# A minibinder against the edge of a cupin sheet

A methionine juts from an exposed strand of the target, a cupin type-2 domain-containing protein from a Chloroflexota bacterium. An 87-residue minibinder lays a strand alongside it and spreads two helices over the neighbouring sheet. All structures and changes in binding described here are computed, not measured.

Target sequence: MDDSQFGDVGTKLMFENDLIRVWNFELSPGESIGWHRHNSDYCYVVTQAGRLRGEHHNAEDDILELSVGEVVMGKKGATHNHTNIGDENYSNIVIEIKKN

Starting binder: QIEYDPKDDSIRFNGNYKNLAEVAPKALIILIFTIIEEDGDEELQMSKEELKELLEELMEKLKDRPGFEPVDYDKIYEEAKEFLKEN

The predicted pose of the binder on its target:
């Protein structure tokens, strides 16, 4: 995959300053966020629980069962896609750390 | 408690929230200090006061989301430090 095919790490940018960028991330049942590559270290905080299928650049698909209040901290370079395979809306907040 | 995923070098943990509003600012503190510790990044170093200002901005922007209400930043800072010491 080349860089022109990567989408955003969230569904709506909420705000950005010199240090962080914050996204709302929402998927209805069956919806995929799209393949994306993280250009910053990041985390996300689950705000509505869900069951996601994760697709990874160099690994097998996995299933994520995510509950409200769970935190995932990830690394710059992570390249994946997530699909809401549950019956409920899923949401989280993504926070990226802008270095420099 | 902490689950490591080698596919993308991510970690996952339960925020152990009594109040969802507290989880996001705590996670940000944990992330910042983890980056500093792992990379030795002097440019990301922040005073406690600078960090509180960042958290205030974050929470002001999130205030309209359900479950995001005013939080005690001193408490959250100390809880984040406790998390890092234990993990």
């Amino acid at each position: 995959m080349d860089d022109s095919q990567f989408g955003d790490v969230g569904t709506k940018l909420m705000f950005e300053n010199d240090l962080i960028r914050v996204w709302n991330f929402e998927l209805s049942p069956g919806e995929s966020i799209g393949w994306h590559r993280h250009n910053s270290d990041y985390c996300y905080v689950v705000t509505q629980a869900g069951r996601l299928r994760g697709e990874h650049h160099n690994a097998e698909d996995d299933i994520l069962e995510l509950s409200v209040g769970e935190v995932v901290m990830g690394k710059k370079g992570a390249t994946h896609n997530h699909t809401n395979i549950g019956d409920e809306n899923y949401s989280n907040i993504v926070i990226e750390i802008k270095k420099n | 408690q902490i689950e490591y995923d080698p596919k993308d070098d991510s970690i996952r943990f339960n925020g152990n929230y009594k109040n969802l509003a507290e989880v996001a600012p705590k996670a940000l503190i944990i992330l910042i200090f983890t980056i500093i510790e792992e990379d030795g990044d002097e440019e990301l170093q922040m005073s406690k006061e600078e960090l509180k200002e960042l958290l205030e901005e974050l929470m002001e922007k999130l205030k309209d989301r359900p479950g995001f209400e005013p939080v005690d930043y001193d408490k959250i800072y100390e809880e984040a430090k406790e998390f890092l010491k234990e993990n």

That methionine is target Met73. Each step tries swaps in the incumbent, the best design so far, and swapped residues always belong to the binder.

## The paired strand and first helix

Owing to p.Ser10Glu+p.Ile30Val+p.Glu43Lys+p.Leu44Ile, the complex is predicted to weaken greatly. In the starting binder, Ile30 rests on target Met73 and Leu44 on target Ile97, while Ser10 and Glu43 only graze the target. The variant has no reliable placement, so no swap can be singled out.

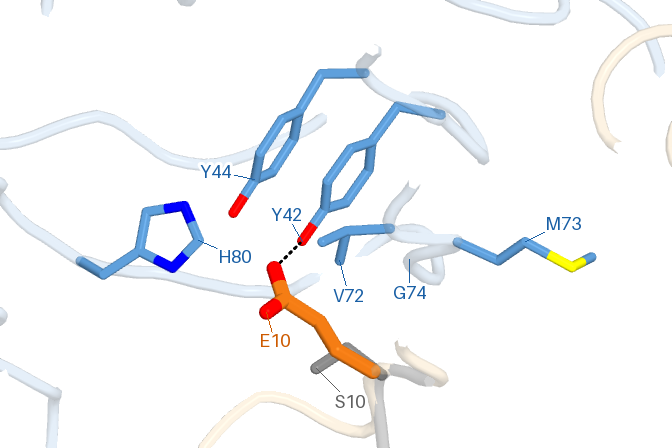
Close-up of p.Ser10Glu near target Val72, Met73 and Gly74, with the old side chain gray, the new one orange and target residues blue. Only one of the repeated predictions is pictured each time, with dashes for its possible hydrogen bonds; some don't hold up in repeat predictions, and the text doesn't count them.

Following p.Ala24Val, the target is expected to be bound better than by the incumbent. Alanine in the first helix scarcely reaches target Val45 and Ile95, whereas valine settles against Val45. The extra methyl groups probably fill spare hydrophobic space, outweighing some packing lost farther along the binder. This variant becomes the incumbent.

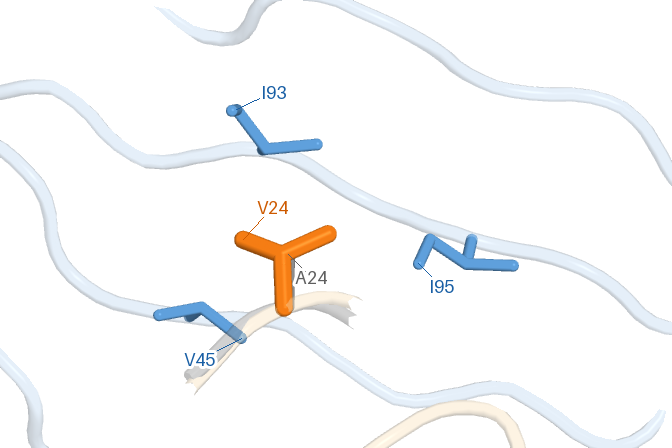
The p.Ala24Val swap with target Val45, Ile93 and Ile95.

In simulations, the p.Thr34Leu variant is predicted to bind about as favorably as the incumbent. Threonine, farther down the same helix, lies against target Met73, but the larger leucine only brushes it. Added hydrophobic bulk need not become added packing. Thr34 stays.

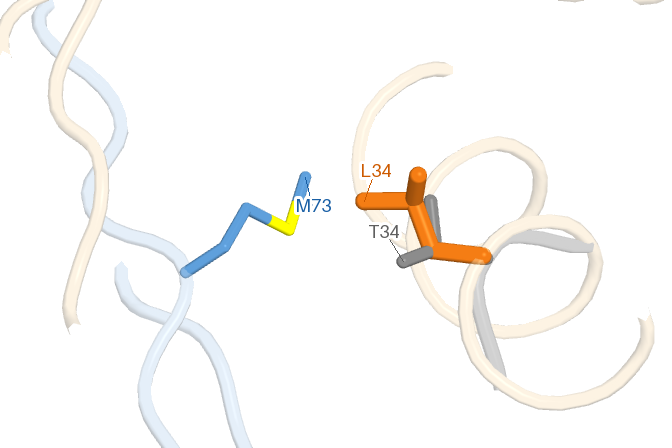
The p.Thr34Leu swap beside target Met73.

The predicted outcome of p.Tyr17Phe is no real change in binding. This loop tyrosine skims target Gly69; without its hydroxyl, the ring leans on target Val68. Neither arrangement appears to offer an advantage, and Tyr17 remains.

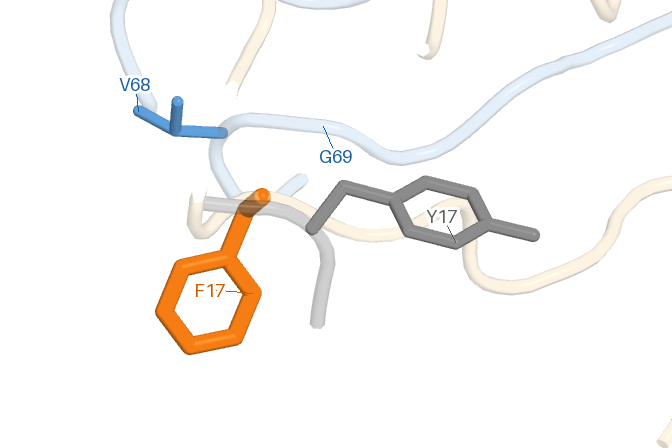
The p.Tyr17Phe swap with target Val68 and Gly69.

With p.Phe13Ile, the modelled complex holds about as well as before. Both residues hydrogen-bond backbone to backbone with target Val71 and cover target Met73, though isoleucine gives up packing on Val71 and the bond from binder Gly15 to target Gly69 disappears. The aromatic ring seems dispensable in this setting, but the swap is not kept.

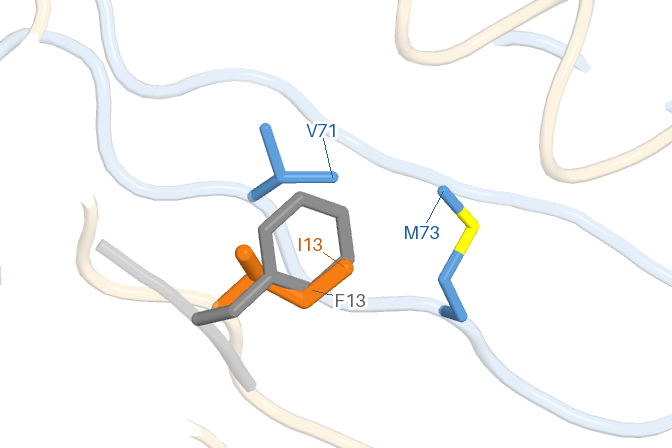
The p.Phe13Ile swap with target Val71 and Met73.

## The second helix and outlying loops

Following p.Asn14Gln+p.Gly15Ala+p.Glu57Lys+p.Arg65His, predicted binding roughly matches the incumbent's. The longer Gln14 reaches the backbone of target Val68 and Glu70 with hydrogen bonds, and Ala15 keeps the bond to target Gly69. Meanwhile, Lys57 loses glutamate's bond to target Asn17, and His65 trades arginine's contacts with target Met14, Asn24 and Ile93 for packing on Thr47. Gains and losses may cancel, and the incumbent stands.

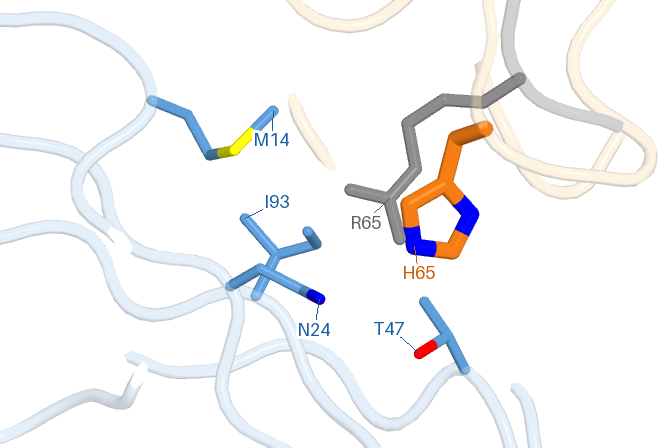
The p.Arg65His swap among target Met14, Asn24, Thr47 and Ile93.

In simulations, the p.Arg65Pro variant is predicted to bind far less favorably. Arginine, in the loop after the second helix, hydrogen-bonds to target Asn24 and lies across Met14 and Ile93. Proline makes no lasting contact, and binder Glu57 also loses its bond to target Asn17. Since histidine was tolerated among other swaps, the cause may be proline's short reach or constrained backbone more than the missing charge.

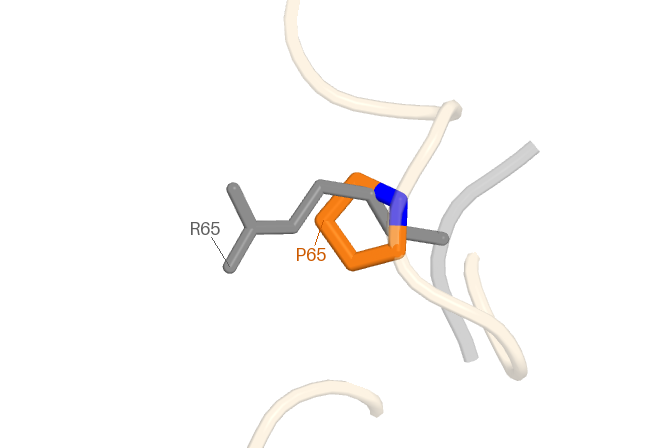
The p.Arg65Pro swap, with the earlier binder superimposed on the new pose.

The computed outcome of p.Asp8Asn+p.Arg12His+p.Leu28Lys+p.Glu57Lys is a large loss of binding. No dependable pose emerges. In the incumbent, Arg12 forms a salt bridge with target Glu70 and bonds to the Glu65 backbone, while Leu28 nestles against target Ile20 and Ile95. Asp8 is marginal, and Lys57 was tolerated earlier. Shortening the arginine or placing a charge among the isoleucines could each be costly, but this step cannot separate them.

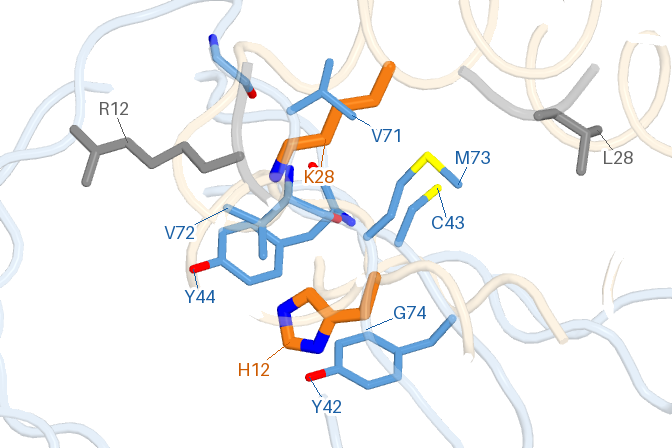
The p.Arg12His and p.Leu28Lys swaps, overlaid on the earlier pose, with target residues including Tyr42, Glu70 and Val72.

Owing to p.Pro25Leu+p.Glu53Ala, the complex is predicted to strengthen. Neither position touches the target steadily, before or after, so direct contacts do not explain the gain. Leucine and alanine both suit helices, and removing a proline restores a backbone hydrogen-bond donor, so the binder may hold its shape better. The pair enters the incumbent together.

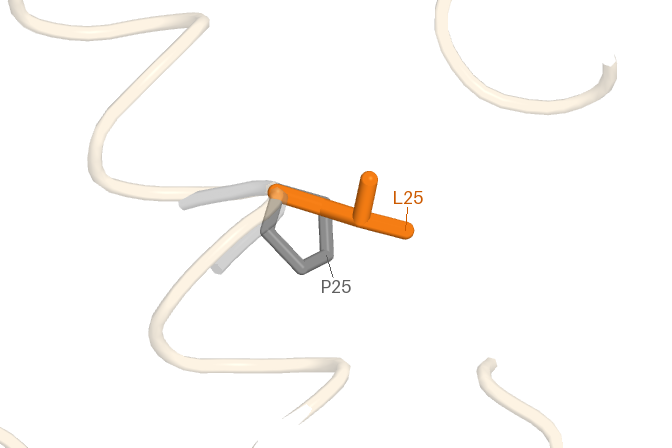
The p.Pro25Leu swap in the binder's first helix.

## The hydrophobic face and its borders

Following p.Asn14Leu+p.Leu28Phe+p.Glu57Asp+p.Arg65Met, the target is expected to be bound less well. Leu14 lies closer against target Gly69 and Glu70, and Phe28 adds target Ile97 to leucine's partners. However, the shorter Asp57 no longer bonds to target Asn17, and Met65 keeps target Ile93 but loses the bond to Asn24. Extra packing does not carry this combination, though no single swap can be blamed.

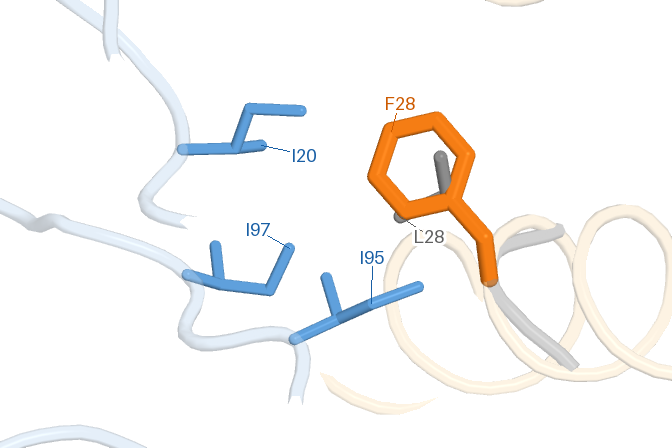
The p.Leu28Phe swap with target Ile20, Ile95 and Ile97.

In simulations, the p.Phe13Ile+p.Leu31Phe variant is expected to bind much less favorably. Leu31 sits among target Asp41, Tyr42, Cys43, Met73 and Ile97; phenylalanine gains Ile95 but leaves Met73. Ile13 again loses its packing on target Val71. Because that swap alone was neutral in an earlier incumbent, suspicion falls on a poorly fitting ring at position 31, although the two may interact.

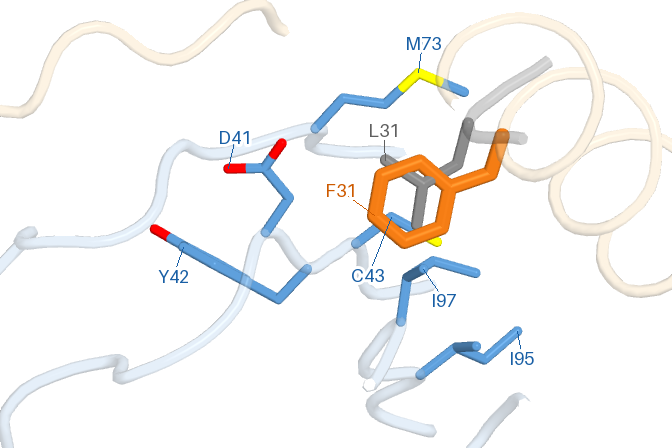
The p.Leu31Phe swap among target Asp41, Tyr42, Cys43, Met73, Ile95 and Ile97.

The predicted outcome of p.Ile11Arg+p.Phe13Val+p.Glu38Ala+p.Leu62Tyr is a loss of binding. Arg11 and Val13 preserve their backbone bonds, but both side chains come off target Met73, and Ala38 cannot make glutamate's salt bridge with target Lys75. Tyr62 extends beyond target Met14 to Val22 and Ile93 and bonds to Asn24. Those additions apparently fail to offset the losses around the methionine.

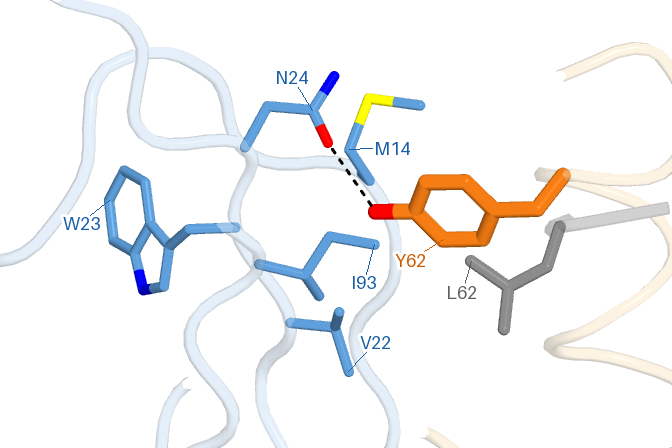
The p.Leu62Tyr swap with target Met14, Val22, Asn24 and Ile93.

With p.Lys7Arg+p.Phe13Leu+p.Val24Asn+p.Thr34Gln, the modelled complex weakens sharply. Arg7 exchanges lysine's salt bridge with target Asp62 for a bond to the Glu60 backbone. Leu13 retains packing on target Met73 but not Val71, and position 34 remains peripheral. Asn24 still meets target Val45, now with a polar amide where valine had helped. Burying that amide is a plausible, unproven cause.

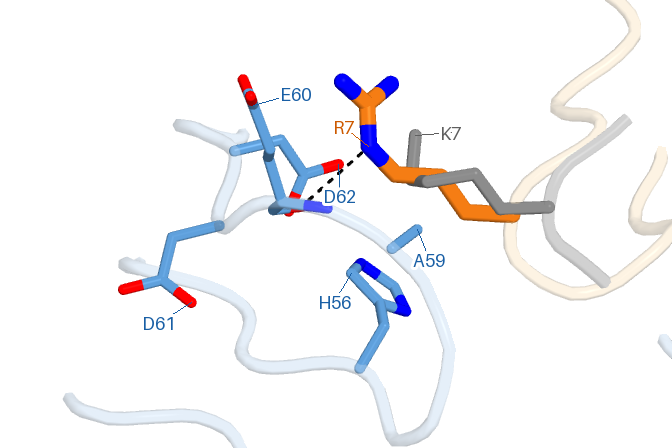
The p.Lys7Arg swap with target His56, Ala59, Glu60 and Asp62.

Following p.Ile35Glu+p.Met46Ile, predicted binding is about level with the incumbent's. Glu35 keeps isoleucine's contacts with target Asp41 and Ile97, despite bringing like charges together, while Ile46 largely withdraws from target Leu19. Perhaps solvent screens the charge at this end of the helix. Neither swap is kept.

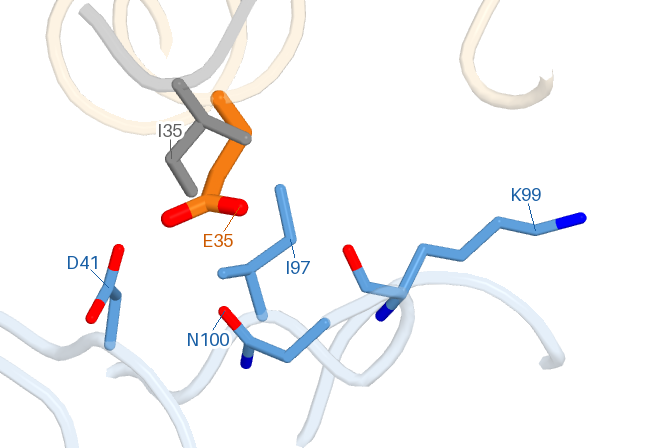
The p.Ile35Glu swap with target Asp41, Ile97, Lys99 and Asn100.

In simulations, the p.Leu28Lys+p.Leu54Phe variant is predicted to bind far less favorably. Both leucines lie against target Ile20, with Leu28 also reaching Ile95, and without them no trustworthy pose appears. Both variants carrying Lys28 end this way, suggesting that this nonpolar patch resists a charge, though the swap is never tested alone.

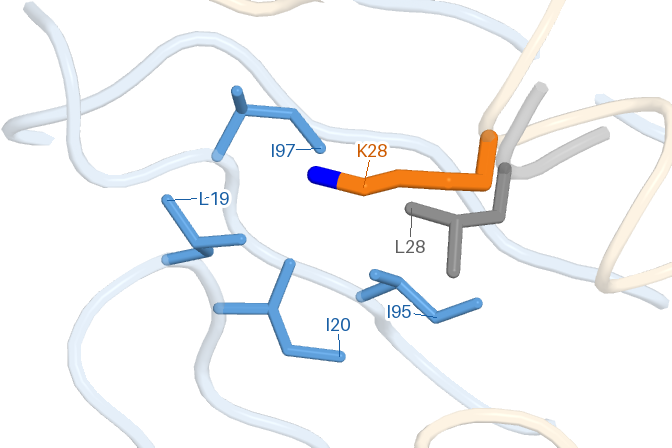
The p.Leu28Lys swap with target Leu19, Ile20, Ile95 and Ile97.

## Around the rim and across the sheet

The computed outcome of p.Ile11Phe+p.Asn16Gly+p.Asp41Asn+p.Glu56Lys is a gain in binding. Phe11 keeps the backbone bond to target Met73 but loses isoleucine's packing there. Binder Asn41 gains a hydrogen bond to the backbone of target Lys99, Gly16 just reaches target Val68 and Gly69, and position 56 stays clear. The new bond, a more accommodating loop or reduced negative charge against an acidic target could each contribute. All four swaps join the incumbent.

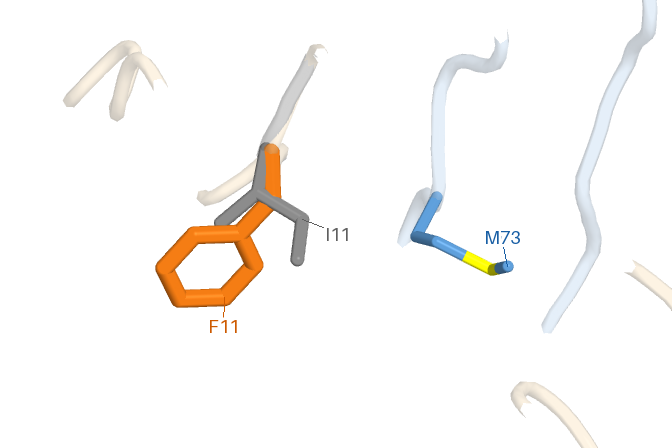
The p.Ile11Phe swap beside target Met73.

Owing to p.Leu58Lys, the complex is predicted to weaken greatly. Leucine in the second helix rests on target Phe15 and Val22. Lysine keeps Phe15 but shifts from Val22 to Ile20, which binder Leu28 stops touching. This lone swap suggests that a charged tip is costly among these nonpolar residues and disturbs neighbouring packing.

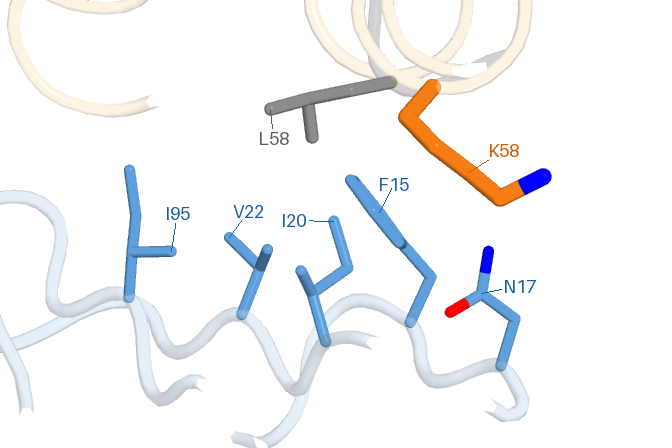
The p.Leu58Lys swap with target Phe15, Asn17, Ile20, Val22 and Ile95.

Following p.Lys7Tyr+p.Val23Leu, the target is expected to be bound less well. Tyr7 covers target His56, Ala59, Glu60 and Asp62 but cannot form lysine's salt bridge. Leu23 spreads from target Val45 to Gly69 and Val71. Broader contact brings no net benefit, perhaps because the charge pair is lost or the larger leucine crowds the strand.

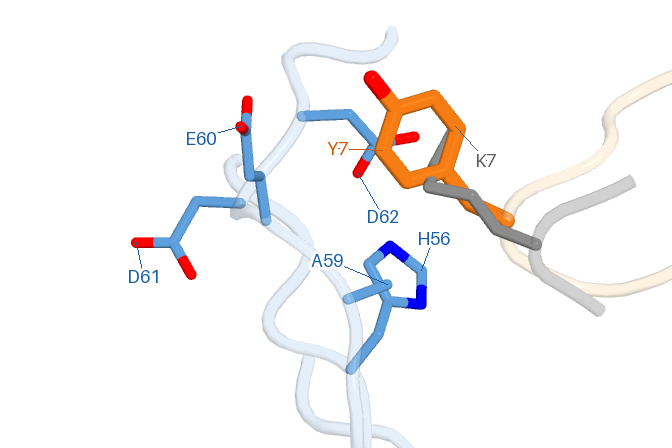
The p.Lys7Tyr swap with target His56, Ala59, Glu60 and Asp62.

In simulations, the p.Asp8Tyr+p.Asp9Leu+p.Val23Asp+p.Lys61Phe variant is predicted to bind less favorably. Tyr8 settles on target Val72 and Gly74, and Leu9 moves from target Lys75 to pair with Met73. Binder Phe11 now pairs with target Val71, suggesting that the strand has slipped, and Lys7 loses its packing. Asp23 largely leaves target Val45, while Phe61 keeps target Phe15 but not Met14. The rearrangement is too broad to assign to one swap.

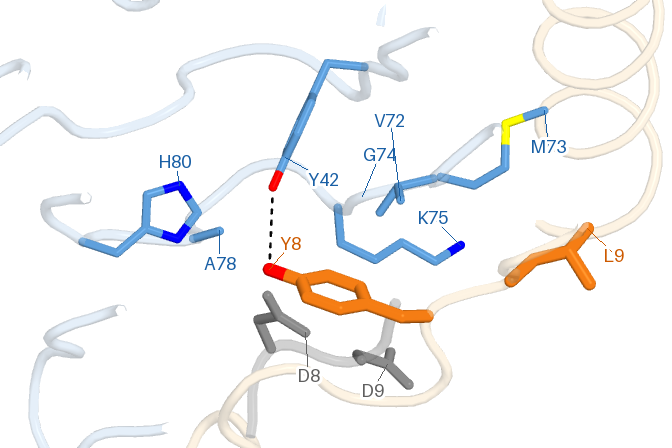
The p.Asp8Tyr and p.Asp9Leu swaps near target Val72, Met73, Gly74 and Lys75, with the earlier binder superimposed on the new pose.

The best design overall carries p.Ile11Phe+p.Asn16Gly+p.Ala24Val+p.Pro25Leu+p.Asp41Asn+p.Glu53Ala+p.Glu56Lys. It is predicted to bind far better than the starting binder, with a confidently modelled interface.

Final binder: QIEYDPKDDSFRFNGGYKNLAEVVLKALIILIFTIIEEDGNEELQMSKEELKALLKELMEKLKDRPGFEPVDYDKIYEEAKEFLKEN

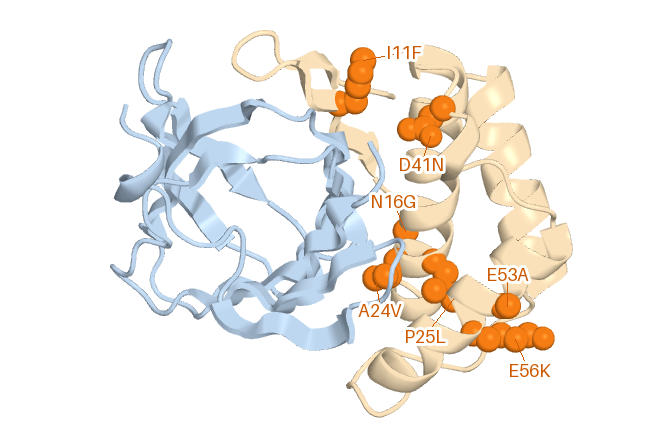
The final complex, with the target pale blue, the binder pale orange and side chains that differ from the start as orange spheres.

## What this target wants from a binder

The predictions favor a strand whose positions 11, 13 and 15 pair with the backbone of target Met73, Val71 and Gly69. Nonpolar side chains at binder positions 13, 30 and 31 cover the methionine, and position 13 need not be aromatic.

Across the sheet, they favor moderately sized aliphatic residues: binder Val23 and Val24 on target Val45, Leu28 and Leu54 on Ile20, Leu31 beside Cys43 and Ile97, and Leu58 on Phe15 and Val22. Single swaps support valine over alanine at 24 and leucine over lysine at 58; the other preferences rest on combinations.

At the rim, the favored design pairs binder Lys7, Arg12 and Glu38 with target Asp62, Glu70 and Lys75, respectively, and hydrogen-bonds binder Asn41, Glu57 and Arg65 to target Lys99, Asn17 and Asn24. These contacts are not all essential, since those at 57 and 65 can be traded within a combination.

The predictions argue against lysine at 58 and proline at 65 and, more tentatively, against polar or charged residues at 23, 24 and 28 or a bulky ring at 31. They favor a good fit over a larger footprint, in a binder whose helices are likely to hold that fit in place.